Client: My target is S100-B from birds (Neognathae), a small calcium-binding protein. The site is a largely helical surface, with hydrophobic side chains among polar and charged ones.

The target sequence is: MSELEKAMIAVIDAFHQYSGKEGDKHKLKKSELKELINNELPHFLGEIKDQETVDKVMEALDSNGDAECDFQEFVAFIAMVTAACHEFFEHE

My starting nanobody is: QVQLVESGGGSVQAGGSLRLSCVASGDFLFLLAMGWFRQAPGKEREGVAALRAGSGVTYYADSVKGRFTVSLDNAKNTVYLQMNSLKPEDTALYYCAALVILAGGSGPDRVDTYWGQGTQVTVSA

Co-folded model of the target and the binder:
């Protein structure tokens, strides 16, 4: 399995590891999203420490307005952050 | 919404030192990275040094490795560039840049890079 295939599977697994903890296993609630970011993305995003920040992050990702983050919204966010970081560090 | 203010530029003799600083302020959710870029007259802007805010991993252009040090005070959203052993070739307008996730609105354009107005560094032979 290639490193790229491993990375794609890791994204899928991370989402389901946290979305599967309560309620609807196909979506991330605010508490699950906070936990995912703090455990899996602390070096990209930093830690979320307060409820206001959690609310704002969910609002940013929740494109369909249901106050939860589905897999498609999560992947779009990951892609957006990855692309922005890539562009930022490519300047010469 | 997001503002970057550089300071610390000036004129020095070759071999001298300067320390640049840049404060990021405004309505953003996360600071992802900060860095320094430079542009000499008639040349394209080039990256000098940068770091990721969360991890502290740094990147340096080969031309400044060993001479320049980038650091970040996350509490103050302030990036610094310590420039030692300066050469005339380092003469340029130095820009601060910050990659942020914005606090307001919705949609895919919430990640963006903001730039300062620049601070001049002049190194005499």
């Amino acid at each position: 399995m290639s490193e790229l295939e491993k990375a794609m599977i890791a994204v899928i697994d991370a989402f389901h590891q946290y979305s599967g903890k309560e309620g609807d296993k196909h979506k991330l609630k605010k508490s699950e999203l906070k936990e995912l970011i703090n455990n899996e993305l602390p070096h990209f995003l930093g830690e979320i420490k307060d409820q206001e920040t959690v609310d704002k992050v969910m609002e940013a990702l929740d494109s369909n307005g249901d106050a939860e983050c589905d897999f498609q919204e999560f992947v779009a966010f990951i892609a957006m952050v990855t692309a922005a970081c890539h562009e930022f560090f490519e300047h010469e | 919404q997001v503002q970057l203010v550089e300071s610390g530029g000036g004129s020095v003799q070759a071999g001298g030192s300067l320390r640049l600083s840049c404060v990021a302020s405004g309505d953003f959710l996360f600071l992802l990275a900060m860095g320094w870029f430079r542009q000499a007259p008639g040349k394209e802007r080039e990256g000098v040094a940068a770091l990721r805010a969360g991890s502290g991993v740094t990147y340096y252009a080969d031309s400044v490795k060993g001479r320049f040090t980038v650091s970040l005070d996350n509490a103050k959203n302030t990036v610094y560039l310590q420039m030692n052993s300066l050469k005339p070739e380092d003469t340029a307008l130095y820009y601060c840049a910050a990659l942020v996730i914005l606090a307001g609105g919705s949609g895919p354009d919430r990640v963006d890079t903001y730039w300062g107005q620049g601070t001049q560094v002049t190194v005499s032979a």

Consultant: The structures and binding effects here all come from computation, with nothing measured at the bench. Numbering runs sequentially along each chain, not by an antibody scheme. Your starting nanobody has no reliably predicted position on the target. It is our first template, meaning the best design so far, against which each new design is compared.

Client: What does Leu29Trp/Leu51Arg do, in CDR1 and CDR2?

Consultant: That design is predicted to bind more weakly. It adds a bulky ring to one loop and a positive charge to the other, but neither it nor the template has a dependable pose, so contacts cannot explain the loss.

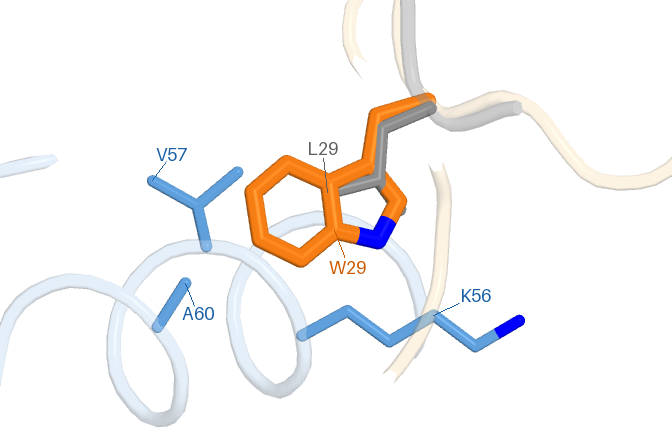
Leu29Trp is shown near target Lys56, Val57 and Ala60, with the old side chain gray, the new one orange and target residues blue. Throughout, dashed lines are the polar contacts of just the one model drawn; a bond that most other predictions lack is treated as absent in the text.

Client: And Ser106Arg/Arg110Leu, both in CDR3?

Consultant: It is predicted to bind far more tightly and becomes the template. The nanobody now takes a well-defined position. Its Arg106 hydrogen-bonds to the backbone of target Glu59, while its Leu110 rests against target Ala60, Phe77 and Met80. That nonpolar patch probably suits leucine much better than a charged arginine, though the substitutions come together and neither can take the credit alone.

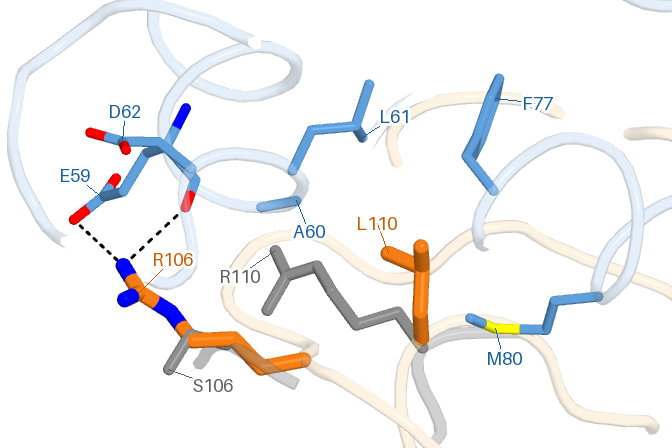
Ser106Arg/Arg110Leu is shown with target Glu59, Ala60, Leu61, Asp62, Phe77 and Met80.

Client: How about Ala33Lys in CDR1?

Consultant: Predicted binding is far weaker. The small alanine sits against the rings of target Phe88 and Phe89, and with lysine the nanobody can no longer be placed reliably. A long, charged side chain would probably have to give up its surrounding water to lie there, with little in return.

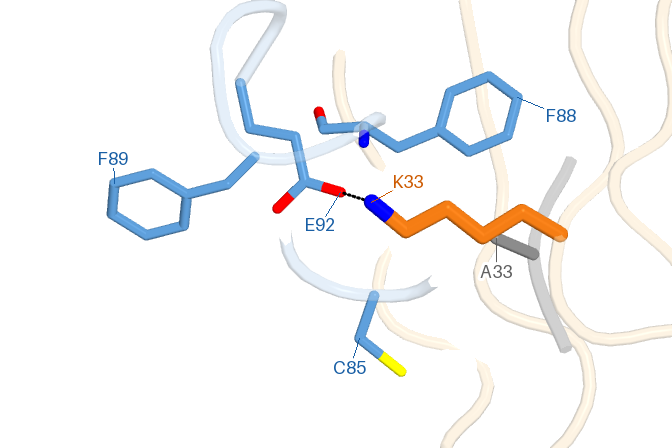
Ala33Lys is shown with target Cys85, Phe88, Phe89 and Glu92.

Client: What happens with Leu29Pro in the same loop?

Consultant: This one is predicted to bind much more weakly. Leucine lies against target Lys56 and Val57, whereas proline meets Thr53 and Lys56. Binder Leu32 also loses its contact with target Leu45. Proline has less reach and restricts the backbone, so it may disturb the loop beyond its own position.

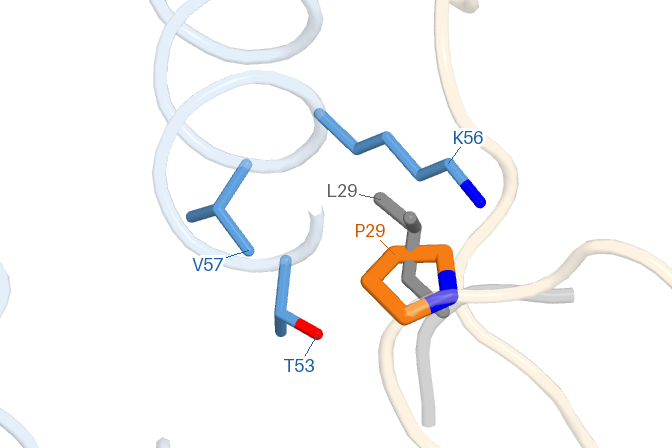
Leu29Pro is shown with target Thr53, Lys56 and Val57.

Client: And Leu32Gln, also in CDR1?

Consultant: Predicted binding is about the same, so the template keeps leucine. Glutamine touches target Val81 in place of Leu45. Binder Phe30 gains contact with target Gly46, and binder Ile101 with target Val81, but a backbone hydrogen bond between binder Ser55 and target His43 disappears. The gains and losses may cancel.

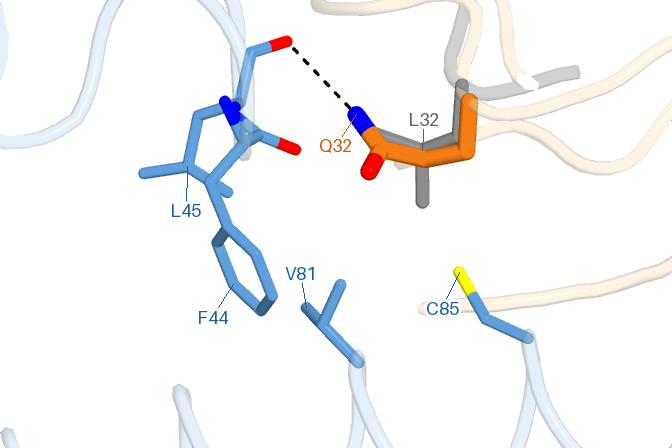
Leu32Gln is shown with target Phe44, Leu45, Val81 and Cys85.

Client: What about Leu32Pro?

Consultant: The nanobody is predicted to bind more weakly. Proline gives up the contact with target Leu45 and only grazes Phe44, although binder Arg52 now leans on that same ring. Since glutamine is tolerated here, the trouble may be proline's backbone constraint or its lack of a solid replacement contact.

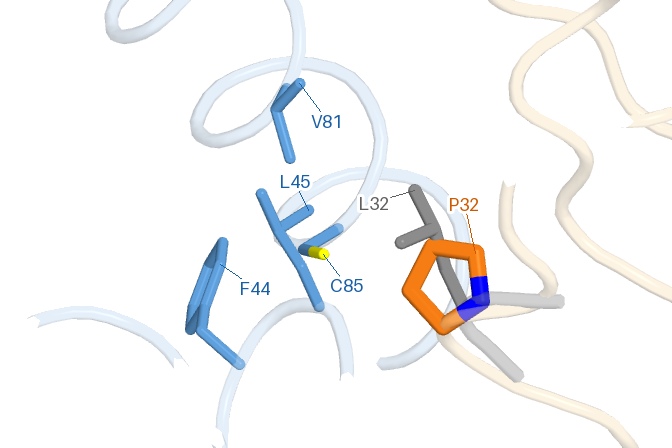
Leu32Pro is shown with target Phe44, Leu45, Val81 and Cys85.

Client: What does Ala103Glu do in CDR3?

Consultant: It leaves predicted binding essentially unchanged and is not kept. Alanine hardly reaches target Lys56, while glutamate lies along it and forms a salt bridge. Such pairs often gain little at a protein surface, because both charges already interact well with water, and that may apply here.

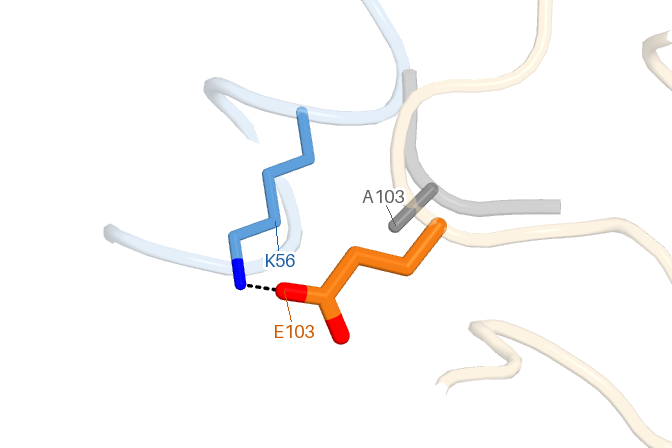
Ala103Glu is shown with target Lys56.

Client: And Phe30Ser/Gly54Ala, in CDR1 and CDR2?

Consultant: Together they are predicted to make binding far weaker, with no dependable pose. In the template, Phe30 nestles against target Leu45, Ile48 and Val57, while binder Gly54 just brushes target Pro42 and His43. Trading a large hydrophobic ring for a small polar group is a plausible cause, but this design does not separate the substitutions.

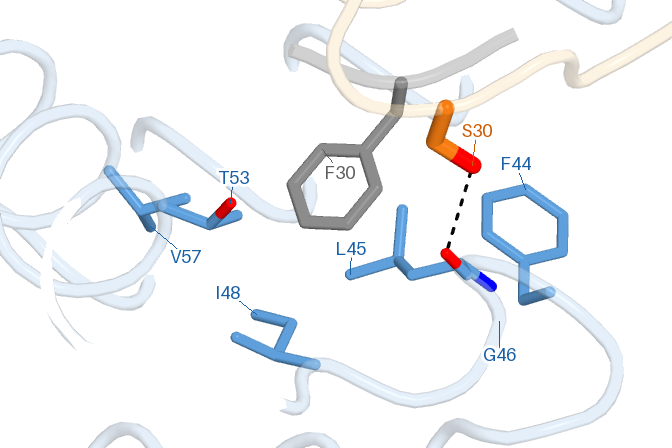
Phe30Ser is shown with target Phe44, Leu45, Gly46, Ile48, Thr53 and Val57.

Client: How does Leu51Met in CDR2 fare?

Consultant: It is predicted to bind about as tightly as the template, which stays. Leucine and methionine both only skim target Phe89, so exchanging these similarly sized hydrophobic residues seems to alter little at the interface.

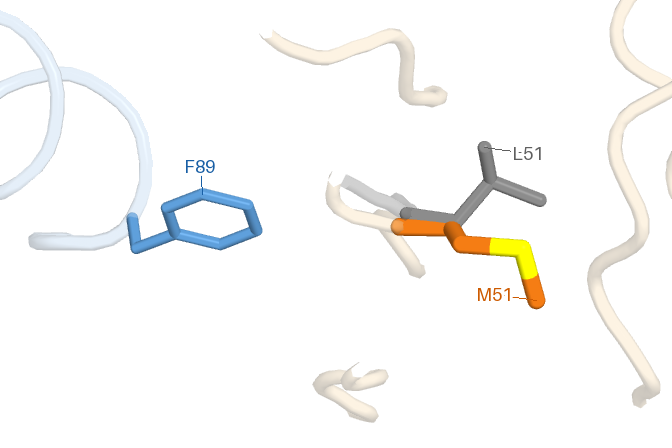
Leu51Met is shown with target Phe89.

Client: What about Leu29Val/Leu32Tyr in CDR1?

Consultant: The pair is predicted to bind far more weakly. The template's Leu29 contacts target Lys56 and Val57, and its Leu32 contacts target Leu45, but the new design has no trustworthy placement. Valine may be too short, tyrosine too bulky, or both.

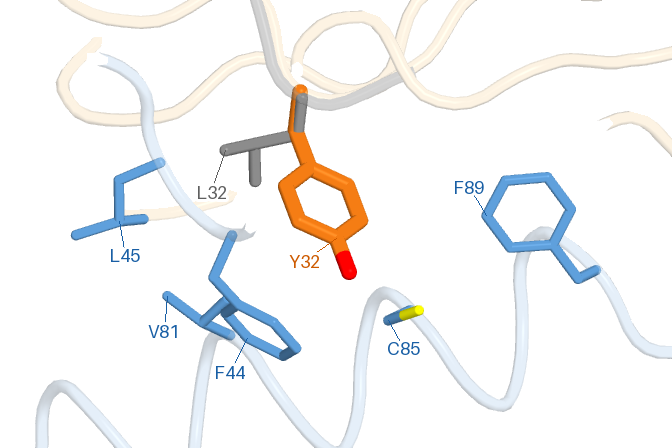
Leu32Tyr is shown with target Phe44, Leu45, Val81, Cys85 and Phe89.

Client: And Val111Met in CDR3?

Consultant: Weaker binding is predicted. Valine fits against target Met80 and Ala84, and methionine keeps those contacts while adding Val81, so the contacts alone do not explain the loss. A longer, more flexible side chain may crowd the spot or cost more to hold still.

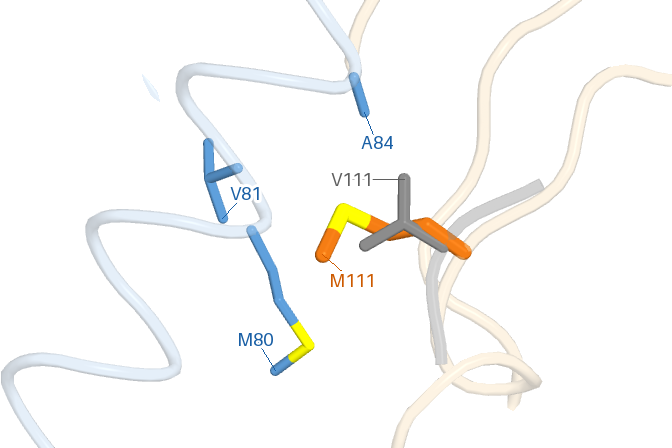
Val111Met is shown with target Met80, Val81 and Ala84.

Client: What comes of Ala33Ile/Leu51Val, in CDR1 and CDR2?

Consultant: There is no appreciable change in predicted binding, and neither is carried forward. Isoleucine keeps alanine's contacts with target Phe88 and Phe89 and also reaches Cys85. Meanwhile, binder Val51 has no lasting contact, and binder Arg52 comes away from target Phe89. Position 33 apparently has room for a larger nonpolar residue, at least in this pairing, which suggests that size alone is not lysine's problem.

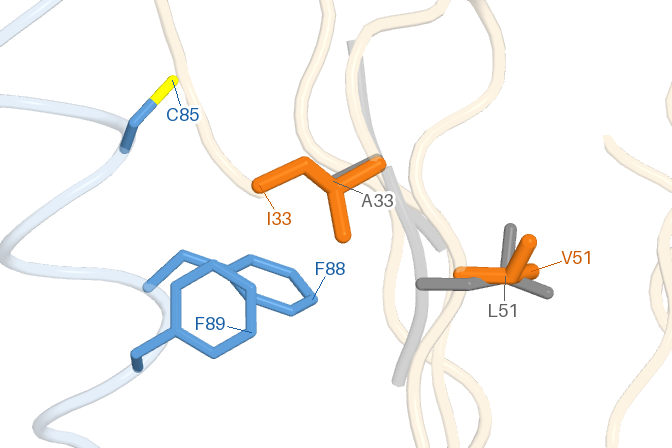
Ala33Ile/Leu51Val is shown with target Cys85, Phe88 and Phe89.

Client: What about Val57Glu, in the nanobody's CDR2?

Consultant: This design is predicted to bind more tightly and is the new template. Neither valine nor glutamate makes steady contact with the target, so the contacts offer no explanation. An indirect effect on the loop or on overall charge is possible, but that is conjecture.

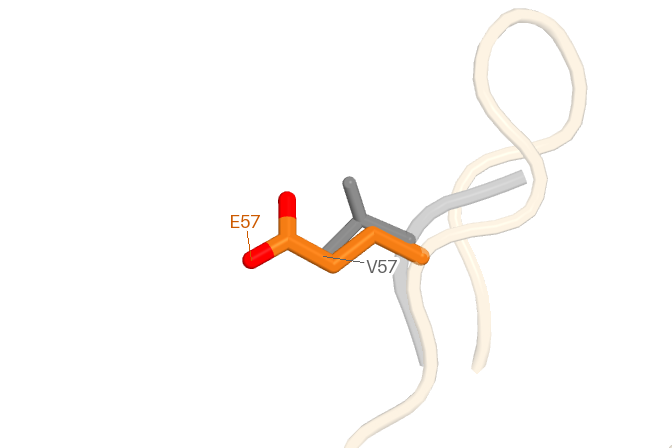
The binder's Val57Glu is shown, with no target residue close enough to draw.

Client: And Gly54Ala by itself, in that loop?

Consultant: Tighter binding is predicted, and the template takes it on. Glycine barely reaches target His43, whereas alanine settles against it, as does neighboring binder Ser55. The added methyl group may fill a small gap and steady the loop. This also points to Phe30Ser as the likelier problem in the earlier pair, although the template has changed since then.

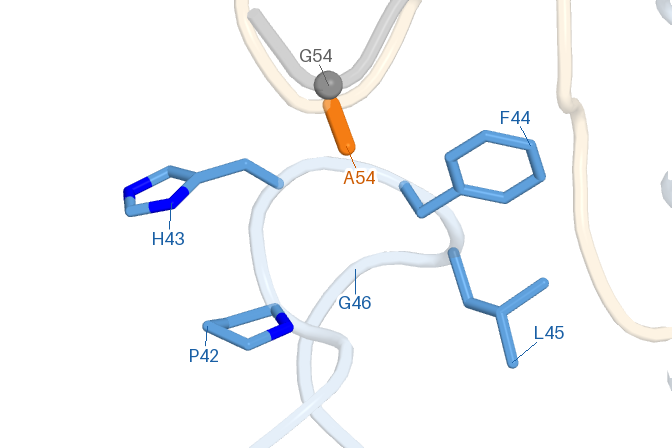
Gly54Ala is shown with target Pro42, His43, Phe44, Leu45 and Gly46.

Client: What does Leu110Pro do in CDR3?

Consultant: With proline, the nanobody is predicted to bind more weakly. Leucine spans target Phe77 and Met80 in the current template, while proline retains only Met80. Reaching the aromatic ring probably matters, and proline may also bend the loop unfavorably.

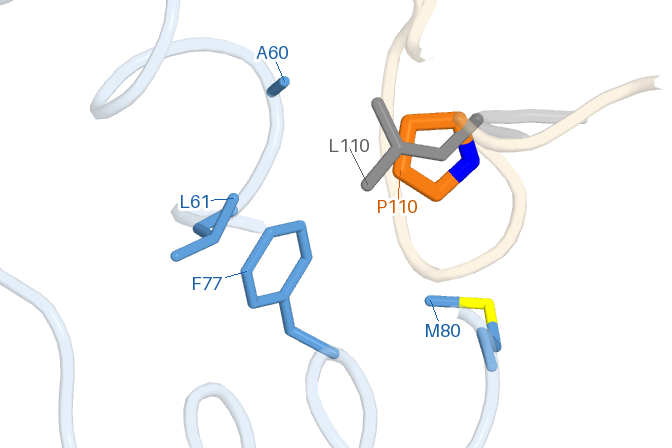
Leu110Pro is shown with target Ala60, Leu61, Phe77 and Met80.

Client: How about Phe30Leu/Val111Phe, in CDR1 and CDR3?

Consultant: That combination is predicted to bind much more weakly. Binder Leu30 keeps target Ile48 and picks up Thr53, but loses Leu45 and Val57. Binder Phe111 adds target Phe77 and Val81 to valine's Met80 and Ala84.

Elsewhere, binder Leu29, Ile101 and Leu110 lose target Val57, Phe77 and Met80, respectively, while binder Arg52 gains target Phe44 and binder Leu110 gains target Ala60. The new ring may displace its neighbors, but either substitution could contribute to the loss.

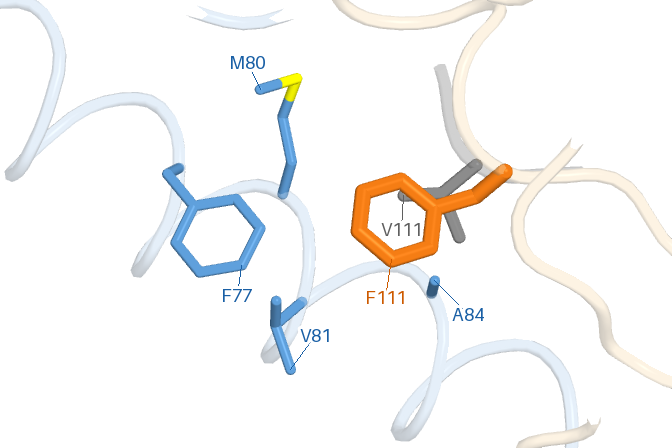
Val111Phe is shown with target Phe77, Met80, Val81 and Ala84.

Client: And Phe30Asn/Gly35Ser in CDR1?

Consultant: Far weaker binding is predicted, and the pose becomes uncertain. Polar asparagine is probably a poor replacement for the ring that meets target Leu45, Ile48 and Val57. Binder Gly35 lightly touches target Phe88, so a side chain added there could also interfere.

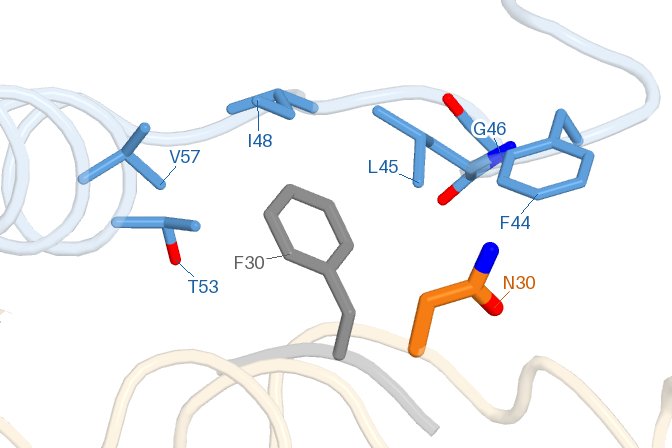
Phe30Asn is shown with target Phe44, Leu45, Gly46, Ile48, Thr53 and Val57.

Client: What happens with Pro108Ser in CDR3?

Consultant: Predicted binding stays roughly level, so proline remains. It has no steady target contact, and serine only grazes target Met80. Binder Arg106 gains a salt bridge with target Glu59, but as with Ala103Glu, a new charge pair brings no clear benefit.

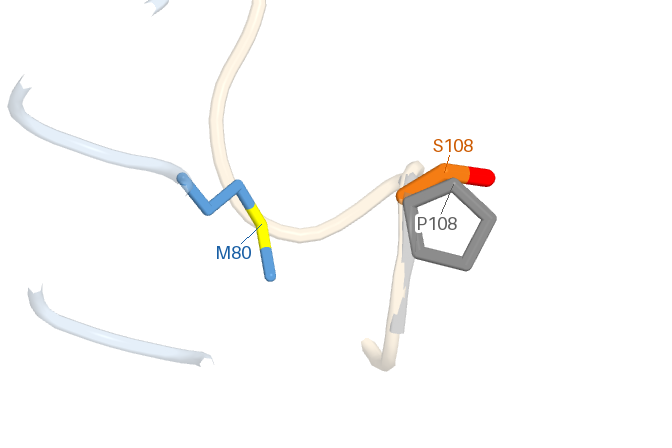
Pro108Ser is shown with target Met80.

Client: And Phe30Leu alone, in CDR1?

Consultant: It is predicted to bind more weakly, and the template keeps phenylalanine. The ring sits firmly against target Leu45, Ile48 and Val57, while leucine merely brushes Leu45 and Thr53. New contacts from binder Arg52 to target Phe44 and binder Leu110 to target Ala60 do not compensate. Being hydrophobic seems insufficient here without the ring's size and shape. The loss is smaller than with Phe30Leu/Val111Phe, suggesting that Val111Phe adds its own cost in that pair.

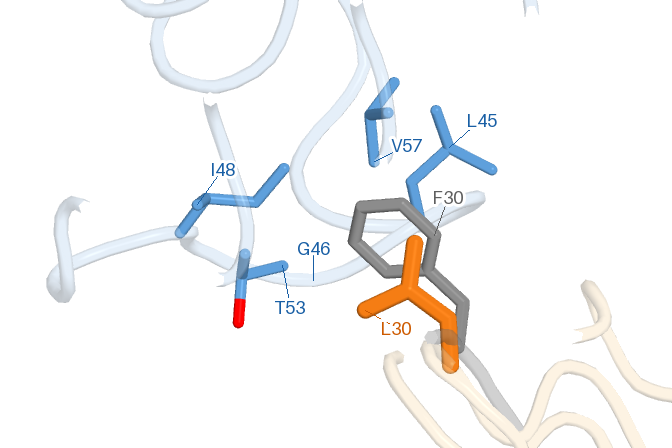
Phe30Leu is shown with target Leu45, Gly46, Ile48, Thr53 and Val57.

Client: Which design is best overall?

Consultant: The one carrying Gly54Ala/Val57Glu/Ser106Arg/Arg110Leu. It is predicted to bind far more tightly than the start, with a confidently modelled interface.

Its sequence is: QVQLVESGGGSVQAGGSLRLSCVASGDFLFLLAMGWFRQAPGKEREGVAALRAASGETYYADSVKGRFTVSLDNAKNTVYLQMNSLKPEDTALYYCAALVILAGGRGPDLVDTYWGQGTQVTVSA

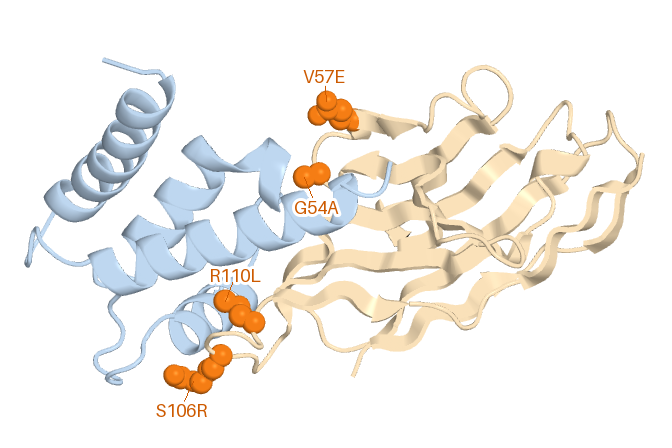
The whole final complex is shown with the target pale blue, the binder pale orange and the side chains that differ from the start as orange spheres.

Client: So what does this target want from a binder?

Consultant: The predictions favor well-fitted hydrophobic side chains. In CDR1, that means aromatic Phe30 against target Leu45, Ile48 and Val57, flanked by binder Leu29 and the more tolerant position 32, which accepts leucine or glutamine. In CDR3, it means Leu110 and compact Val111, which together with Ile101 cover target Phe77, Met80 and Ala84.

Target Phe88 and Phe89 are met by binder Ala33, Phe37, Ala50, Arg52, Tyr59, Ala97, Leu99 and Thr113. Of these, only position 33 is varied, and it appears to need a nonpolar residue. The predictions also favor binder Ala54 against target His43, and binder Glu57 for reasons the contacts do not reveal. Binder Arg106 hydrogen-bonds to the backbone of target Glu59 and Asp62, though its benefit is not separated from Leu110's.

They disfavor lysine at binder position 33, proline at 29, 32 or 110, smaller or polar residues at 30, and extra bulk at 111. Added salt bridges leave predicted binding about the same, so the priority they suggest is to preserve the fit against the target's hydrophobic surface.